# Recognition of a Mixed Polar and Nonpolar Surface by a Helical Minibinder

A surface that sets methionines and aromatic rings beside charged side chains and exposed backbone poses a double problem: a partner must cover the nonpolar groups without depriving the polar ones of hydrogen bonds. Here the surface belonged to NADPH-dependent 7-cyano-7-deazaguanine reductase from *Campylobacter jejuni*, and the partner was a 72-residue minibinder.

Target sequence: MRYGEKEIKEFDVENMEIWPNDAKNDYIIKITLPEFMCCCPRSGYPDFATIYLEYMPDKFVVELKAIKLYINTFMYRNVSHEASINEIYNTLKDKLKPKWIKVVGDFNPRGNVHTVIECRSDMVVPK

Starting binder: PYRLKSGRYTLEEAIAELHRYREYGNWDEVRELAREMDEEDMEVFLEEYGRRVTPEAAEQMRRALEEVLAER

Here is the predicted structure of the unmutated complex.
Amino acid sequence: MRYGEKEIKEFDVENMEIWPNDAKNDYIIKITLPEFMCCCPRSGYPDFATIYLEYMPDKFVVELKAIKLYINTFMYRNVSHEASINEIYNTLKDKLKPKWIKVVGDFNPRGNVHTVIECRSDMVVPK
Amino acid sequence: PYRLKSGRYTLEEAIAELHRYREYGNWDEVRELAREMDEEDMEVFLEEYGRRVTPEAAEQMRRALEEVLAER
């Protein structure tokens, strides 16, 4: 197994490092992950995106190396644009339990299509 | 689809592998794959890779491929 491959295959979200949020004020953390990659489930071709993570922490903040390692697990995943961003959103929401969270995947265009997927904890579904 | 002259990789396969190697700092593996590329392969790869990644990532990759080319 090549260097790093075992860490990816054995990465467990339950072990994602988080730290206590000791700040007294409410604030927003914005993390940009500009080199996200996953693979098309039909062709296996790489799909590149910038991930924009924004959250207002409650009790926890994520360690930056841990979020980078988690995101890198997708480099070996055959997963759609929509599925990848929704999975990231749900995983981070459940792990960090923030006051609110937004995850945006801004996928680089392929052909004539540009996809941006936005998940937010404050989203209202129209009736 | 473009295939590297070695026949082992399509362009898309090479992009995925080299990006993975770069993200983990596996520069020996980057150079190993790059040795399978001729100058045309490198030009095609760098043009397409540069469209998909940050300028910093594209420059790092360009430098690595140029080092391999310079060894020849």
């Amino acid at each position: 197994m090549r260097y790093g491959e075992k860490e990816i295959k054995e990465f467990d979200v339950e072990n994602m490092e988080i730290w206590p949020n000791d700040a007294k004020n409410d604030y927003i953390i914005k993390i940009t992950l500009p080199e996200f990659m996953c693979c098309c489930p039909r062709s296996g071709y790489p799909d590149f995106a910038t991930i924009y993570l924004e959250y207002m922490p409650d009790k926890f903040v994520v360690e930056l190396k841990a979020i980078k390692l988690y995101i890198n697990t997708f480099m070996y995943r055959n997963v759609s644009h929509e599925a990848s961003i929704n999975e990231i959103y749900n995983t981070l929401k459940d792990k960090l339990k923030p006051k609110w969270i937004k995850v945006v995947g801004d996928f680089n265009p392929r052909g004539n299509v540009h996809t941006v997927i936005e998940c937010r904890s404050d989203m209202v579904v129209p009736k | 689809p473009y295939r590297l002259k070695s026949g082992r990789y399509t362009l898309e396969e090479a992009i995925a592998e080299l990006h993975r190697y770069r993200e983990y700092g596996n520069w020996d593996e980057v150079r190993e794959l790059a040795r399978e590329m001729d100058e045309e392969d490198m030009e095609v790869f760098l043009e397409e890779y540069g469209r998909r990644v940050t300028p910093e990532a594209a420059e790092q990759m360009r430098r690595a491929l140029e080092e391999v080319l310079a060894e020849r």

All structures and binding outcomes were computed, and none came from experiment. Each round made one swap in the parent, the best binder up to that point.

## 1. His19→Glu

His19→Glu yielded a binder predicted to be looser. In the parent's first helix, histidine hydrogen-bonded to the backbone of target Glu35 and lay against Met37 and Phe48. The variant could not be placed reliably, suggesting that a carboxylate was a poor substitute for the ring on this partly nonpolar, partly acidic patch.

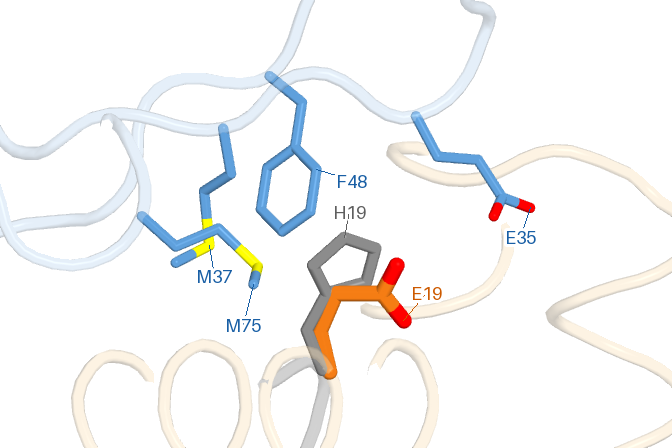
His19→Glu laid onto the parent's pose, with the old side chain gray, the new one orange, and target Glu35, Met37, Phe48 and Met75 blue. The close-ups each come from a single predicted structure, whose polar contacts are dashed; the text goes by what most predictions agree on, which may be fewer bonds.

## 2. Arg52→Thr

Arg52→Thr probably made a worse binder, according to the prediction. This third-helix arginine had rested on target Phe48, despite the nearby positive charge of target Arg110. With threonine, no dependable binding mode emerged, perhaps because the short side chain lacked the necessary reach.

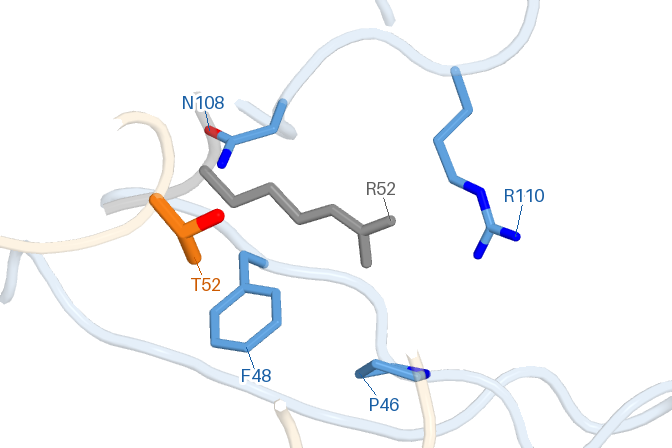
Arg52→Thr near target Phe48, Asn108 and Arg110.

## 3. Glu12→Met

For Glu12→Met, modelling indicated greatly improved binding, and the variant became the parent. Glutamate had touched target Tyr45 and formed a salt bridge with Arg110. Methionine gave up the bridge but covered both Tyr45 and Pro46, whose rings plausibly suited a flexible nonpolar chain. Binder Arg52 also gained a hydrogen bond to target Tyr45 and no longer sat close to Arg110.

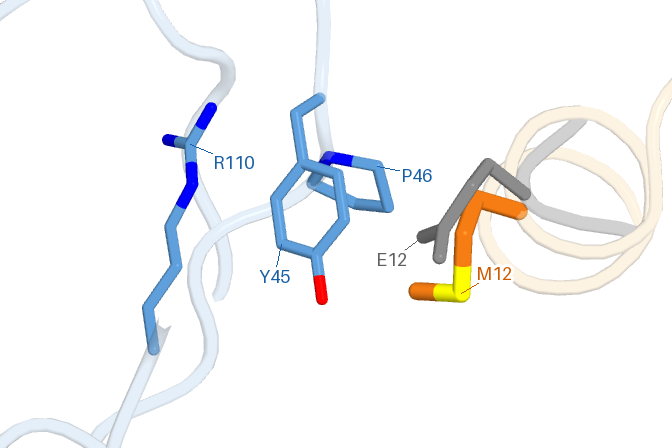
Glu12→Met beside target Tyr45, Pro46 and Arg110.

## 4. Val53→Tyr

Grafting Val53→Tyr onto the parent greatly loosened its predicted grip. The loop valine had nestled against target Glu35 and Phe48. Tyrosine instead touched and hydrogen-bonded to target Asp22, with the binder docked differently. The ring was probably too large for the original arrangement.

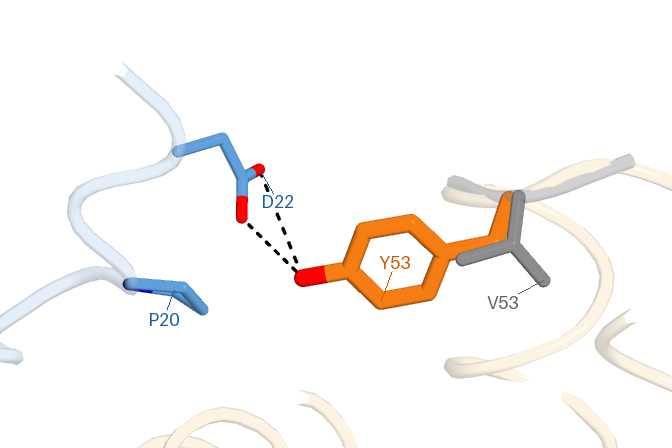
Val53→Tyr near target Pro20 and Asp22, with the parent laid onto the new pose.

## 5. Glu23→Val

The binder carrying Glu23→Val was predicted to outperform the parent, and replaced it. Both side chains reached target Met75 from the first helix, but glutamate also put a negative charge near target Glu35. Valine presumably relieved that repulsion while suiting the methionine. Binder Tyr49 gained contact with target Phe48.

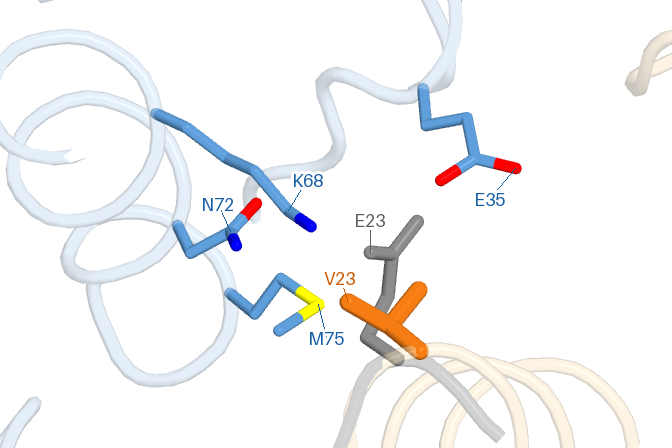
Glu23→Val among target Glu35, Lys68, Asn72 and Met75.

## 6. Val23→Tyr

Val23→Tyr yielded a looser binder in the calculations. Tyrosine retained contact with target Met75 and added packing and a hydrogen bond with Asn72. However, binder Tyr49 left target Phe48, and the backbone of binder Arg51 lost its hydrogen bond to target Asn108. Accommodating the ring may have cost more elsewhere than it gained locally.

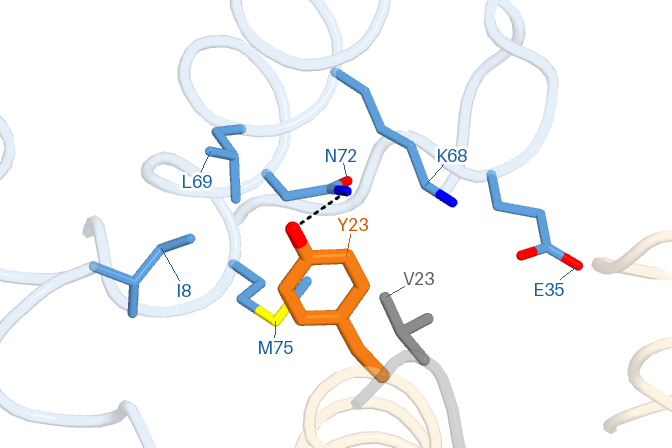
Val23→Tyr beside target Asn72, Met75 and their neighbours.

## 7. Arg20→Tyr

Arg20→Tyr was computed to be a probable step down in binding. The first-helix arginine had lain against target Met37, Met75 and Tyr76 while hydrogen-bonding to the Met75 backbone. Tyrosine lost that bond and Met37, and binder Asn26 released target Tyr3. New hydrogen bonds from the backbone of binder Ala16 and Glu17 to target Tyr76 apparently did not compensate.

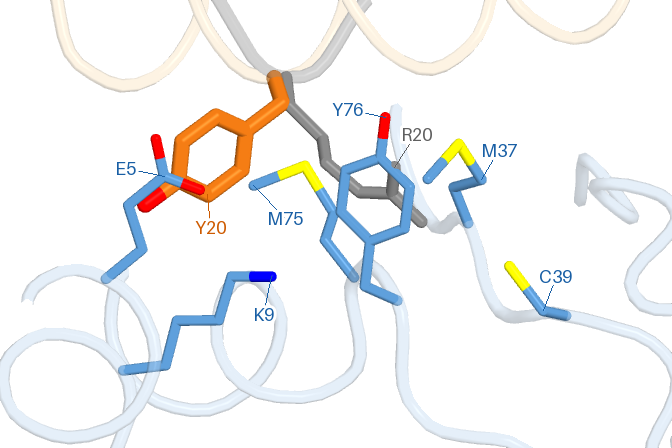
Arg20→Tyr near target Met37, Met75 and Tyr76.

## 8. Arg52→Phe

Modelling Arg52→Phe indicated impaired binding. Phenylalanine touched target Phe48 and Asn108 but could not reproduce arginine's hydrogen bond to Tyr45. Binder Tyr49 and Val53 also lost contact with target Phe48. Together with the threonine result, this suggested a preference for a long, flexible chain with a polar tip.

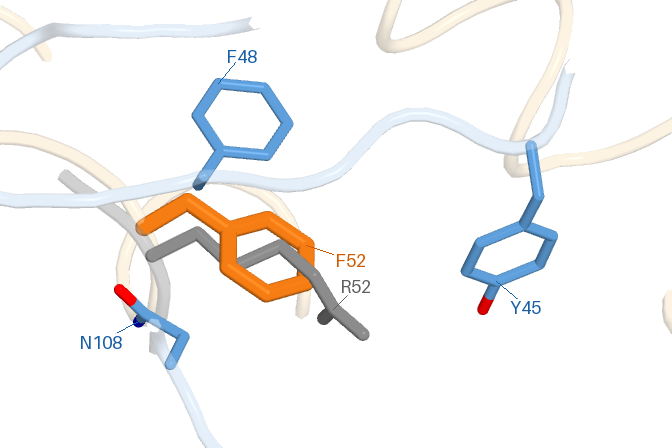
Arg52→Phe among target Tyr45, Phe48 and Asn108.

## 9. Arg22→Lys

Introducing Arg22→Lys loosened the parent's modelled grip. Either residue formed a salt bridge from the first helix to target Glu35, so charge alone did not explain the result. Binder Val23 and Tyr24 gained contacts, while Tyr49, Arg51 and Arg52 lost links to target Phe48, Asn108 and Tyr45, respectively. Arginine's broad guanidinium group may have positioned the binder better.

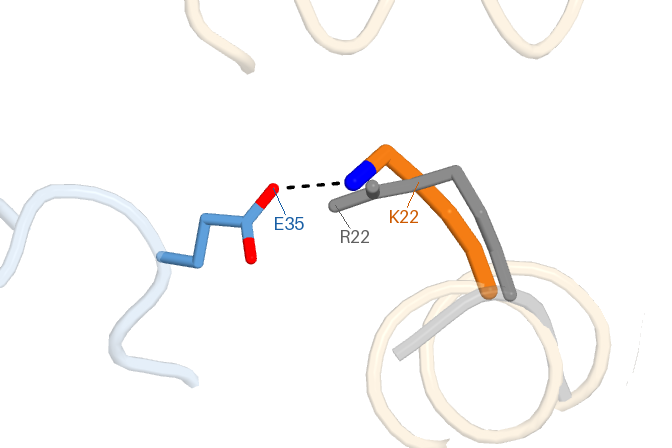
Arg22→Lys opposite target Glu35.

## 10. Tyr24→Arg

The variant bearing Tyr24→Arg surpassed the parent in predicted binding and was carried forward. At the end of the first helix, arginine kept tyrosine's contacts with target Gly4, Ile8 and Met75, exchanged Asn72 for Glu5, and hydrogen-bonded to Tyr76. That bond, and a positive charge near an acidic residue, may have helped. Binder His19 also settled against target Glu35.

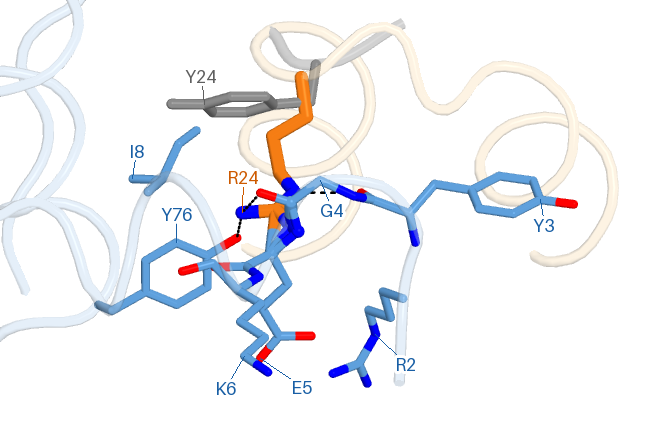
Tyr24→Arg near target Gly4, Glu5, Ile8 and Tyr76.

## 11. Ala57→Ser

Ala57→Ser gave a binder predicted to be tighter, which became the parent. In the fourth helix, alanine had only grazed target Glu35, whereas serine hydrogen-bonded to it. The small hydroxyl seemed to organize its surroundings too: binder Val53 and the Thr54 backbone engaged the same glutamate, while binder His19 shifted its packing from target Glu35 to Met75.

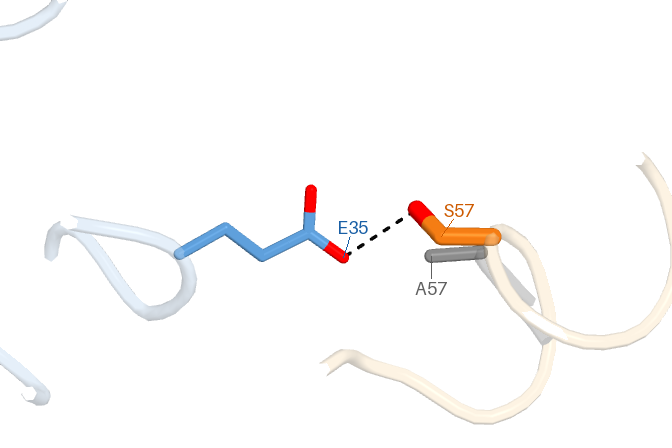
Ala57→Ser beside target Glu35.

## 12. Thr54→Asn

Thr54→Asn made what was expected to be a far worse binder. The loop threonine had fitted against target Pro34 and Glu35, hydrogen-bonding to the latter through both backbone and side chain. Asparagine offered only a bond to the Pro34 backbone, and binder Val53 lost contact with the glutamate. Disruption of this network probably outweighed new contacts by binder Val23 and Arg52.

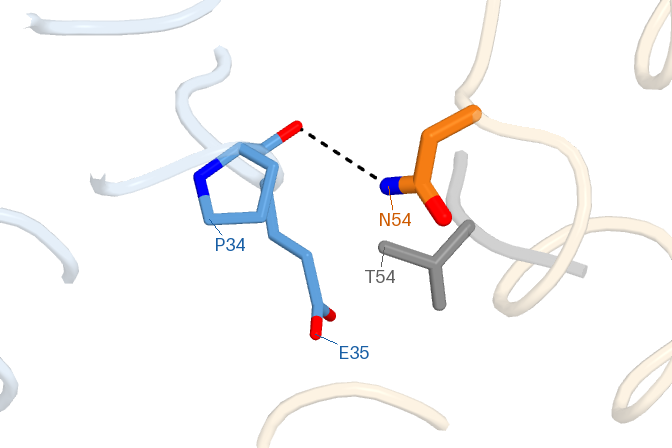
Thr54→Asn beside target Pro34 and Glu35.

## 13. Arg20→Ile

For Arg20→Ile, the model returned weaker binding. Isoleucine preserved contact with target Met37, Met75 and Tyr76, but its side chain had no donor for the Met75 backbone. Binder His19 also lost its bond to target Glu35 and its contact with Met75, and binder Arg24 approached the like-charged target Lys9. Nonpolar coverage alone appeared insufficient.

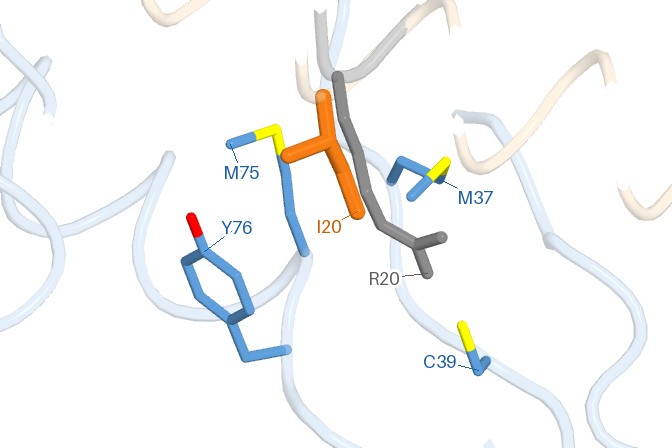
Arg20→Ile among target Met37, Cys39, Met75 and Tyr76.

## 14. Arg22→Met

Placing Arg22→Met in the parent weakened its computed hold. The salt bridge to target Glu35 disappeared, and methionine found no lasting partner. Binder His19 now leaned on that glutamate but lost its hydrogen bond there, along with its contact with target Met75. Length without charge seemed to offer little at this position.

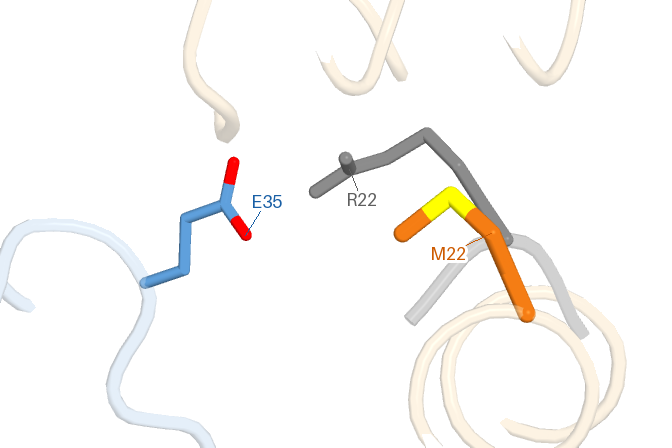
Arg22→Met near target Glu35.

## 15. Arg20→Leu

The binder carrying Arg20→Leu fell far below the parent in predicted binding. Leucine touched target Met75 and Tyr76 but lost Met37 and the bond to the Met75 backbone. That bond was missing with tyrosine and isoleucine too, making it a likely common factor. The contacts did not explain why leucine fared so poorly.

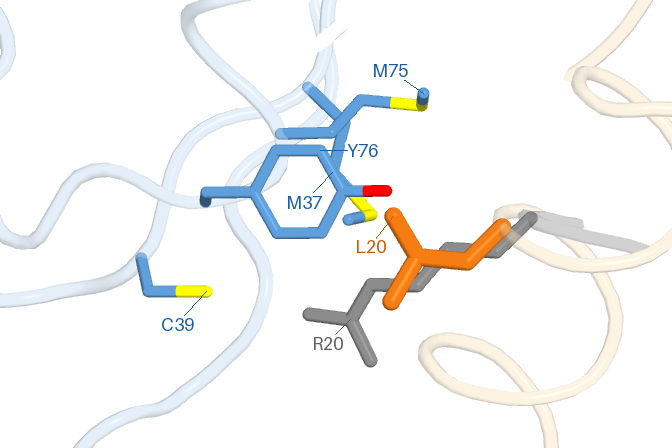
Arg20→Leu near target Met37, Cys39, Met75 and Tyr76.

## 16. Thr54→Tyr

Thr54→Tyr yielded a looser modelled binder. Tyrosine kept contact with target Pro34 and the backbone hydrogen bond to Glu35, but lost threonine's side-chain bond and packing with that glutamate. Retaining part of the network may explain why the penalty was milder than with asparagine.

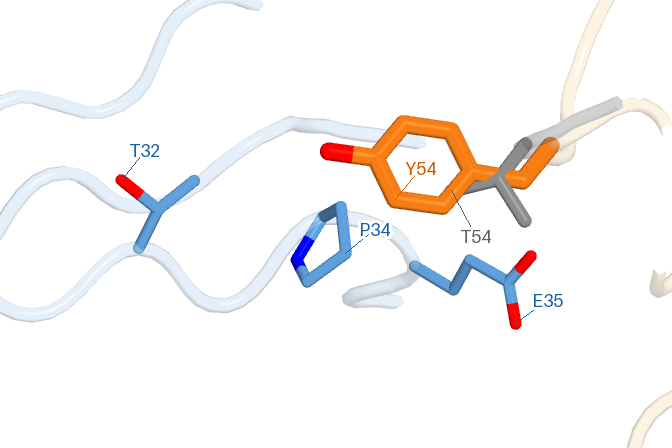
Thr54→Tyr beside target Thr32, Pro34 and Glu35.

## The resulting binder

The best design combined Glu12→Met, Glu23→Val, Tyr24→Arg and Ala57→Ser. Its interface was modelled with confidence, and it was predicted to bind far better than the starting binder.

Final sequence: PYRLKSGRYTLMEAIAELHRYRVRGNWDEVRELAREMDEEDMEVFLEEYGRRVTPESAEQMRRALEEVLAER

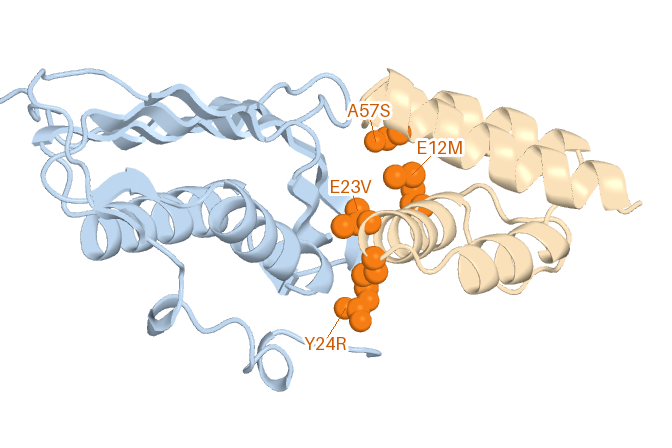
The whole final complex, with the target pale blue, the binder pale orange, and side chains that differ from the start as orange spheres.

Along the binder's first helix, the predictions favoured nonpolar Met12 over target Tyr45 and Pro46, and compact, uncharged Val23 against target Met75. They also favoured binder His19 and Arg20, which combined packing with hydrogen bonds to the target backbone. Arginine was preferred at binder position 52, over target Phe48, and at position 24, although the latter was not among the final model's main contacts.

Around target Glu35, the predictions favoured a polar network of binder Arg22, Thr54 and Ser57, with the small Val53 alongside. They disfavoured glutamate at binder positions 12, 19 and 23, aromatic bulk at 20, 23 and 52 to 54, and purely aliphatic chains at 20. Even lysine at 22 or asparagine at 54, which preserved charge or polarity, reduced predicted binding.